Scientist: One phenylalanine stands out on this target, exposed on a greasy helix near the start of the chain. The protein is an alpha/beta hydrolase from Terasakiella pusilla, and the sequence may be one domain of it. The starting binder is a 93-residue minibinder.

Target: MRRFLTIPLLTFFLSGCQSAAFLIANMGNDPDVYVLEKDIAFGPGAHQKLDLYRVTTAVQAKGTLVFFYGGSWTSGSKDDYGFVASRFAKAGYNVVIPDYVKYPESRYPAFVEDAALATAWVSQQAGLLSGLVHLMGHSAGAHIGAMLVSDERYLKAVGLTPSFYQSFVGLAGPYDFVPKAERYKKIFGPPSRYPLMQASTFIDGSEPAMLLLYGAKDTLVAPSNVEKLSRAIKQKGGAVEVKQYDGLGHMTLVGALSESVPIKSTVAEDALAFMTKS

Starting binder: MTKKERKEALKKLKKLIKKMEKLNKEGKKLYKKNPKNFSPVERIFYFFVMPLMIKMIKDHKDEFSDEELDDIIEKLKKLLELVELFVDLKKKQ

Co-folded model of the target and the binder:
């Protein structure tokens, strides 16, 4: 089989397997506890849409969670992550899941600028501000979330500050690394710009309290990312907690939030406990 | 990518191929032990899709561009985490 047929076919098989995993993850969603409002524009771009999962089981929600998905800054969709929203809506939180622009359409920092615009949209919704607002992200989305609250310039550009978020929960985030893969060099380069994509660069201790979660089996994001960020926060007197999950890896860490994937873990409970005490 | 970096990436790919072969062999063994625990989609995956992906990677690994090689490695790491989860779940049944 020739190269130009092999790469598309291999990609098709890998994408199909990933799509099946998301279908399974979403099979346990509980639509009785929320109303979903899809494709709300937070800006003029085609990718500047969000989904709002509004809790219906109480007169007032406990708060609002803004979640950024992963996908290596090149892929991913809000449409795949209803299982995250369902889990936190069940716990009494409104959930907002924004899309963001992808490489190669744009490069860093466009993803974080989209996150700031989505945050600005949330700040204009009185119904979402009756409780505290929390930030969460997985993988590339955890990187976006960490940059959003560590480099104050993004939220200031939309008239806000990082203190808009009460807390940040990061799942398997590549918070502080040196790009080595060719695609990441193109996303974040040239090398003189790499400090600008490393959350540790901007830590001054005033950031929202952070819970940094990672799987011991993760082969995509090295534990040094959590180590560097947590050390920077502690050195500046900030609030950070770190938890490792011995039986989980990169994908199973976020999959643990699903109610239909049989992963025994405390990931959701640990995140909720952190959000409640923050 | 330097020649050294590409050589290291190909070593990683070879290790991932070996893990693909190991997990696929385990999945086939579990199927033969209790076929009723497997859906038709799972059977197609272990007997056709995974072996085809292994063959495609083995036959063409030296022809991948640097970006294609990095992308395939990343996607395989994600896939194999999920395959390992489901193989382990079948062992408990």
């Amino acid at each position: 089989m020739r190269r130009f047929l092999t790469i598309p076919l291999l990609t098709f098989f890998l994408s199909g397997c990933q799509s099946a995993a998301f279908l399974i993850a979403n099979m346990g969603n509980d639509p009785d506890v929320y109303v979903l409002e899809k494709d709300i524009a937070f800006g003029p771009g085609a990718h500047q849409k969000l989904d709002l999962y509004r809790v219906t089981t109480a007169v007032q929600a406990k708060g609002t969670l803004v979640f950024f998905y992963g996908g290596s800054w090149t892929s991913g969709s809000k449409d795949d992550y209803g299982f995250v929203a369902s889990r936190f809506a069940k716990a009494g939180y409104n959930v907002v899941i924004p899309d963001y622009v992808k490489y190669p359409e744009s490069r860093y920092p466009a993803f974080v600028e989209d996150a700031a615009l989505a945050t600005a949209w949330v700040s204009q919704q009185a119904g979402l501000l009756s409780g505290l607002v929390h930030l969460m992200g997985h993988s590339a989305g955890a990187h976006i979330g960490a940059m959003l609250v560590s480099d104050e310039r993004y939220l200031k550009a939309v008239g806000l500050t990082p203190s808009f978020y009460q807390s940040f929960v990061g799942l398997a985030g590549p918070y502080d690394f040196v790009p080595k893969a060719e695609r990441y060099k193109k996303i974040f380069g040239p090398p003189s710009r790499y400090p600008l994509m490393q959350a540790s660069t901007f830590i001054d201790g005033s950031e929202p309290a952070m819970l940094l979660l990672y799987g011991a089996k993760d082969t995509l994001v090295a534990p040094s990312n959590v180590e560097k960020l947590s050390r920077a926060i502690k050195q500046k007197g900030g609030a950070v907690e770190v938890k490792q999950y011995d039986g989980l890896g990169h994908m199973t860490l976020v999959g643990a939030l699903s109610e239909s994937v049989p992963i025994k873990s405390t990931v959701a409970e640990d995140a909720l406990a952190f959000m409640t005490k923050s | 990518m330097t020649k050294k970096e590409r050589k290291e990436a190909l070593k990683k790919l070879k290790k991932l191929i070996k893990k693909m072969e190991k997990l696929n062999k385990e999945g086939k063994k579990l199927y033969k032990k209790n076929p009723k625990n497997f859906s038709p989609v799972e059977r197609i995956f272990y007997f056709f899709v995974m072996p085809l992906m292994i063959k495609m990677i083995k036959d063409h690994k030296d022809e991948f561009s640097d970006e294609e090689l990095d992308d395939i490695i990343e996607k395989l790491k994600k896939l194999l985490e999920l395959v390992e989860l489901f193989v382990d779940l079948k062992k408990k049944q």

What does the baseline do around that phenylalanine?

Colleague: It is F13, and with L10 and L14 it meets the binder's second helix, through V49, L52, M53 and I57. The binder's third helix brings acids to basic target residues: E68 to R3, D71 to R183, E67 to K186. Further along, L85 and L89 rest on target loop residues I263 and P262. Nothing here is measured in a lab: the structures are modelled, and each effect is called from a prediction model's confidence in the interface. Whether any design binds is unknown.

Scientist: The first variant has three mutations: V to L at position 49, E to Y at position 63 and E to Q at position 67. What happens?

Colleague: Together they are predicted to weaken binding, so the baseline stays. L49 still packs on target F13. Y63 loses the hydrogen bond that E63's backbone makes to R3, and Q67 gives up the salt bridge to K186. Glutamine is neutral, which probably costs attraction to that lysine, though the trio can't be separated.

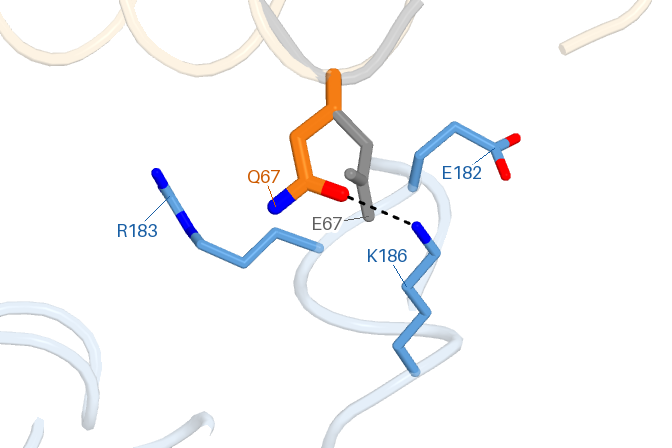
E to Q at position 67, with the old side chain gray, the new one orange and target residues E182, R183 and K186 blue. Throughout, dashed lines are the polar contacts of just the one model drawn; the text counts only contacts that most of the models share.

Scientist: Next, M to G at position 53 with E to M at position 68?

Colleague: This pair, too, is predicted to weaken binding, and it is dropped. M53 fills space against L10, F13 and L14, while G53 has no side chain and hardly reaches F13. M68 loses the salt bridge to R3. Contacts from binder residues F45, L52 and I72 to the same target helix also vanish. The likely reason is lost greasy surface, lost charge pairing, or both.

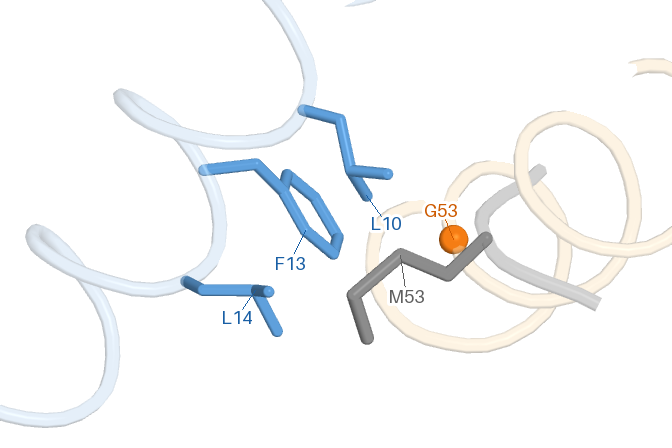
M to G at position 53, near target residues L10, F13 and L14.

Scientist: What about E to Q at position 63, K to F at position 77 and L to A at position 82?

Colleague: Binding is predicted to weaken strongly, and the baseline is unchanged. K77's side chain hydrogen-bonds to the backbone of target T219. F77 still packs on T219 and L220 but loses that bond, as phenylalanine has no polar group to offer. Q63 loses the backbone bond to R3, and A82 gives up a slight contact with A21 and M251. A new salt bridge from binder E5 to K185 doesn't make up for it.

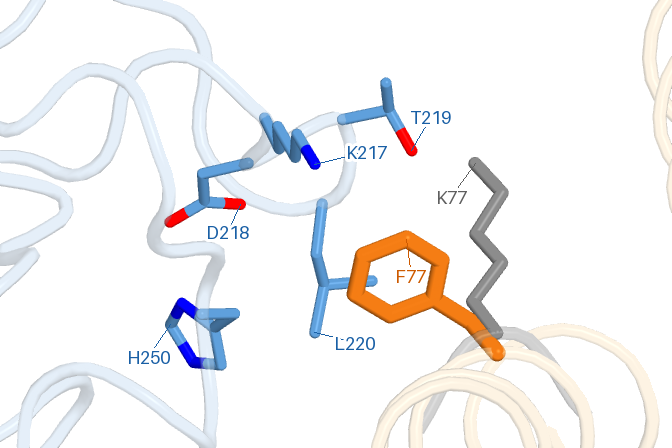
K to F at position 77, near target residues K217, D218, T219, L220 and H250.

Scientist: Then H to W at position 60, L to F at position 85 and L to Y at position 89?

Colleague: That trio is predicted to strengthen binding and becomes the new baseline. W60 loses H60's hydrogen bonds to T6 and the backbone of M1, but packs on R2, R3 and T6. F85 keeps I263 and adds T252 and P262, while Y89 stays on P262. Broader aromatic surface may explain the gain, with no way to say which mutation matters most.

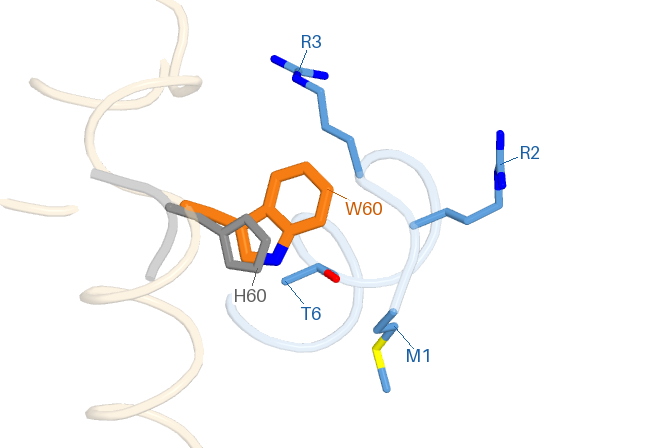
H to W at position 60, near target residues M1, R2, R3 and T6.

Scientist: On that baseline, K to Y at position 75 and F to E at position 85?

Colleague: The prediction is a large loss, so neither is kept. E85 holds on to T252 but leaves P262 and I263, plausibly because a charged side chain suits that greasy patch poorly. Y75 still packs on L14 and no longer sets a positive charge near target R183. That relief doesn't rescue the variant.

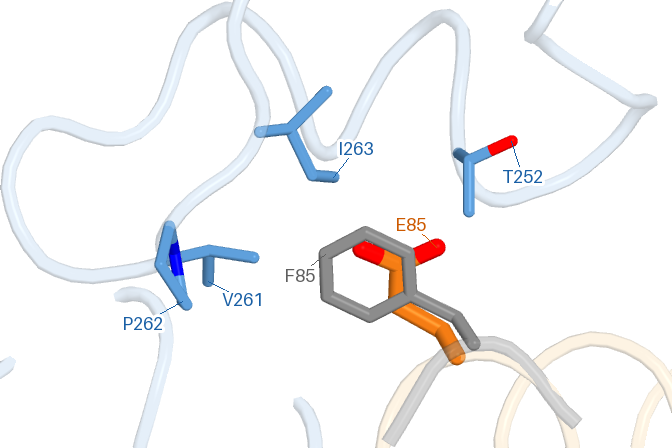
F to E at position 85, near target residues T252, V261, P262 and I263.

Scientist: Does L to M at position 52 with I to T at position 57 change anything?

Colleague: Hardly: predicted binding is about the same, and the baseline stays. M52 packs on F13 just as L52 does. T57 nearly loses L10, being smaller and more polar than isoleucine, but binder F64 picks up L10, which may offset it.

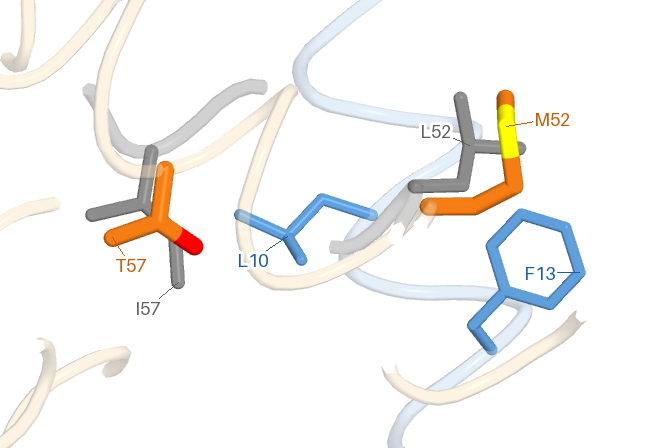
L to M at position 52 and I to T at position 57, near target residues L10 and F13.

Scientist: And M to F at position 1, E to Q at position 67 and Y to W at position 89?

Colleague: Here the mutations are predicted to weaken binding, and they go no further. Q67 again loses the salt bridge to K186, along with packing on R183, consistent with a need for negative charge. F1 loses its backbone hydrogen bond to E182. W89 sits on P262 much as Y89 does.

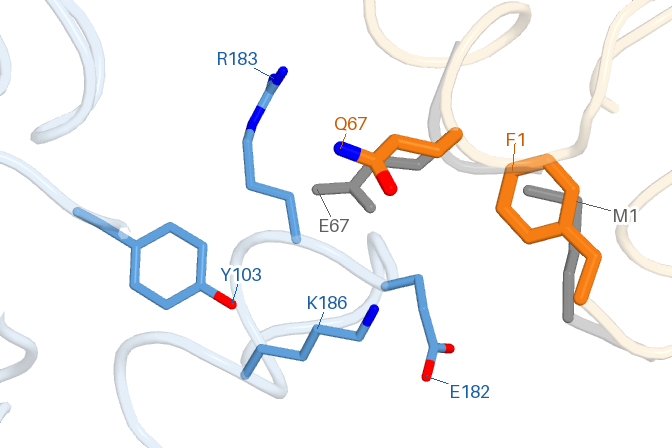
M to F at position 1 and E to Q at position 67, near target residues Y103, E182, R183 and K186.

Scientist: Now D to E at position 70 and K to E at position 78?

Colleague: Both are carried forward, because the pair is predicted to strengthen binding. E70 keeps D70's packing on A181 and its side chain's hydrogen bond to the backbone of E182. Being longer, it probably reaches further, adding packing on E182 despite the like charge there. E78 touches L220 and M251 just as K78 does, so the contacts don't show what it contributes.

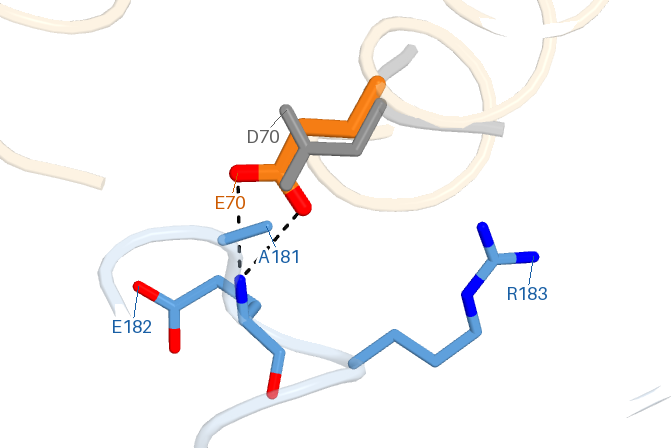
D to E at position 70, near target residues A181, E182 and R183.

Scientist: From there, I to L at position 57, W to Y at position 60 and E to D at position 81?

Colleague: No real change is predicted, and the baseline holds. L57 keeps L10. Y60 loses packing on R3 but gains a hydrogen bond to the backbone of M1. D81 keeps its side chain's bonds to T252 and to the backbones of H250 and M251, losing the one to G249, perhaps because aspartate is shorter.

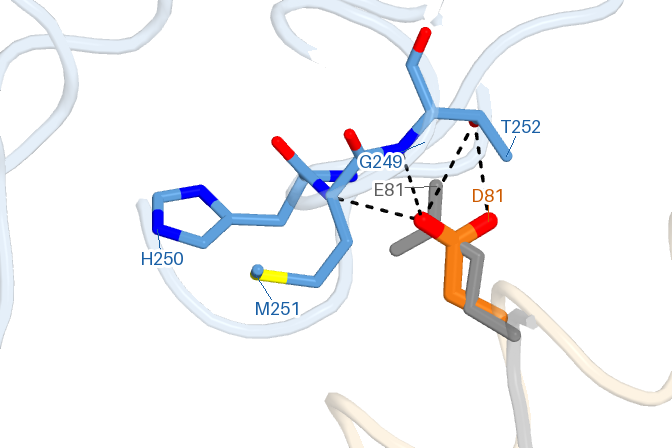
E to D at position 81, near target residues G249, H250, M251 and T252.

Scientist: How about M to W at position 53 and E to V at position 74?

Colleague: They are predicted to weaken binding, so the baseline remains. W53 still packs on L10, F13 and L14, yet V49 and M56 lose F13. V74 loses hydrogen bonds to S72 and Y184 and the salt bridge to R183, none of which a greasy valine side chain can make. That is a likely cause, but W53 isn't cleared.

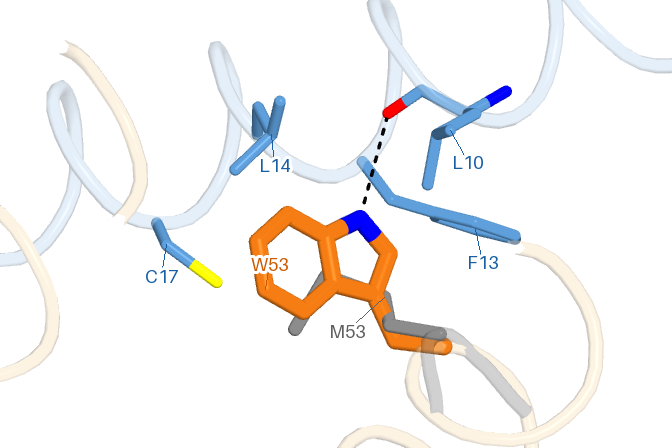
M to W at position 53, near target residues L10, F13, L14 and C17.

Scientist: E to D at position 63, E to D at position 81 and L to I at position 82?

Colleague: Predicted binding stays about level, and the baseline does too. D63 keeps the backbone bond to R3, I82 stays on M251, and D81 again loses only part of its network. These are all conservative swaps, which probably explains the small effect.

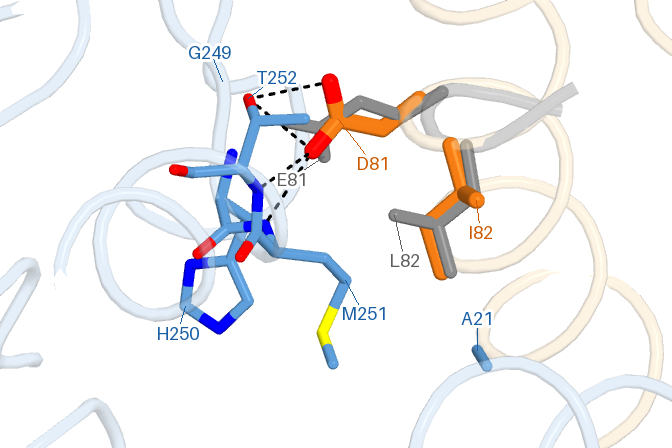
E to D at position 81 and L to I at position 82, near target residues A21, G249, H250, M251 and T252.

Scientist: V to I at position 49 with E to R at position 70?

Colleague: A large predicted loss; both are dropped. I49 still packs on F13. R70 swaps its bond to the backbone of E182 for one to K180's, and E67 loses its salt bridge to K186. Positive charge is probably unwelcome beside R183 and K186.

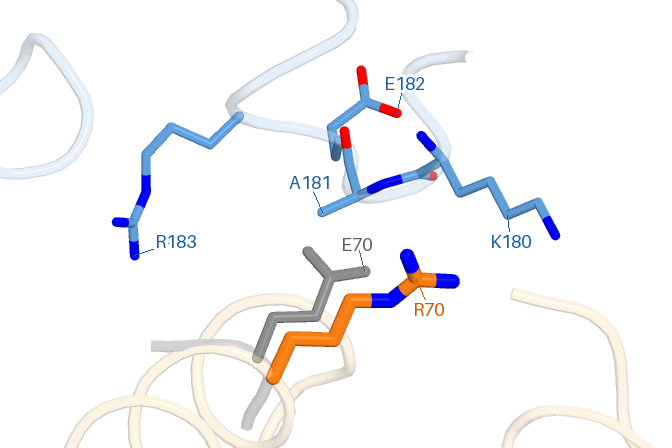
E to R at position 70, near target residues K180, A181, E182 and R183.

Scientist: M to F at position 53, E to K at position 63 and K to P at position 77?

Colleague: Binding is again predicted to weaken strongly, leaving the baseline as it was. F53 keeps all three of M53's contacts, and K63 keeps the backbone bond to R3. P77 loses T219 altogether. Proline also fits poorly within a helix, so it is the likelier culprit, though not an isolated one.

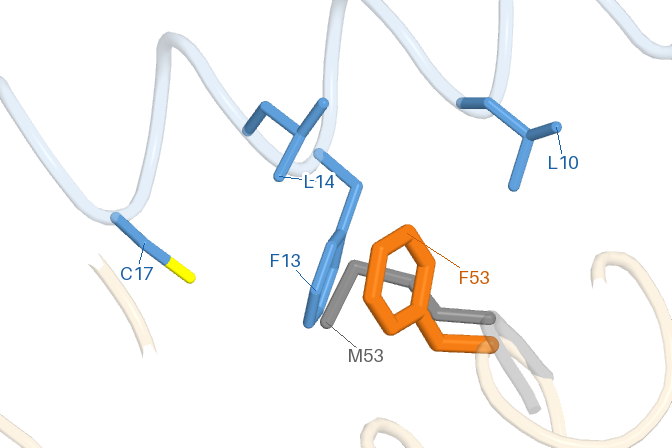
M to F at position 53, near target residues L10, F13, L14 and C17.

Scientist: Last, E to K at position 70, E to Y at position 74 and F to I at position 85?

Colleague: This variant is predicted to weaken binding by a wide margin and is not kept. K70 barely meets A181 and E182. Y74 keeps S72 but loses Y184 and the salt bridge to R183. I85 keeps only T252, perhaps because it is smaller than phenylalanine.

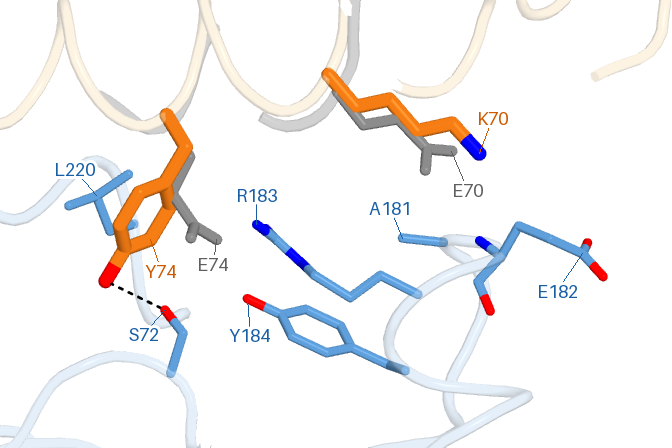
E to K at position 70 and E to Y at position 74, near target residues S72, A181, E182, R183, Y184 and L220.

Scientist: So which design finishes best?

Colleague: The baseline with W60, E70, E78, F85 and Y89, predicted to bind more strongly than the start.

Final binder: MTKKERKEALKKLKKLIKKMEKLNKEGKKLYKKNPKNFSPVERIFYFFVMPLMIKMIKDWKDEFSDEELEDIIEKLKELLELVEFFVDYKKKQ

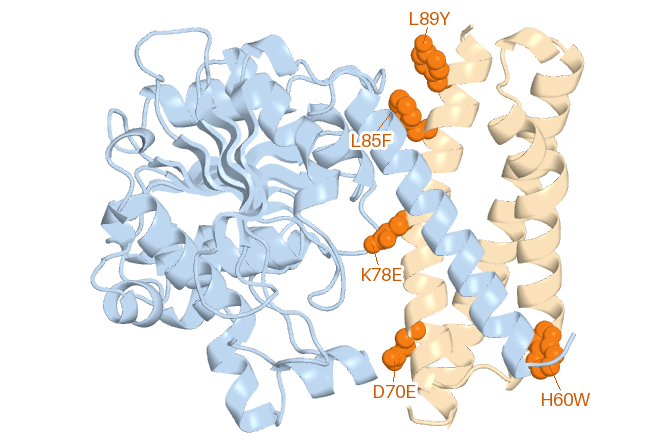
The whole final complex, with the target pale blue, the binder pale orange and the side chains that differ from the start as orange spheres.

Scientist: What does this target want from a binder?

Colleague: The predictions favor greasy side chains at 49, 52, 53 and 57 against L10, F13 and L14. Swaps among similar sizes at 52 and 57 look tolerated, and larger aromatics at 53 show no benefit. Acids are favored at 67, 68, 70 and 74, facing R3, R183 and K186, and the variants that neutralize or reverse them all lose. Position 81 accepts either acid. Aromatics are favored at 60 and 85, and 89 does well as tyrosine. Lysine looks best kept at 77, where its side chain bonds to T219's backbone. What to avoid is charge at 85, positive charge at 70, and glycine at 53 or proline at 77. Most of these mutations are tested in company, so each lesson is a lean, not a proof.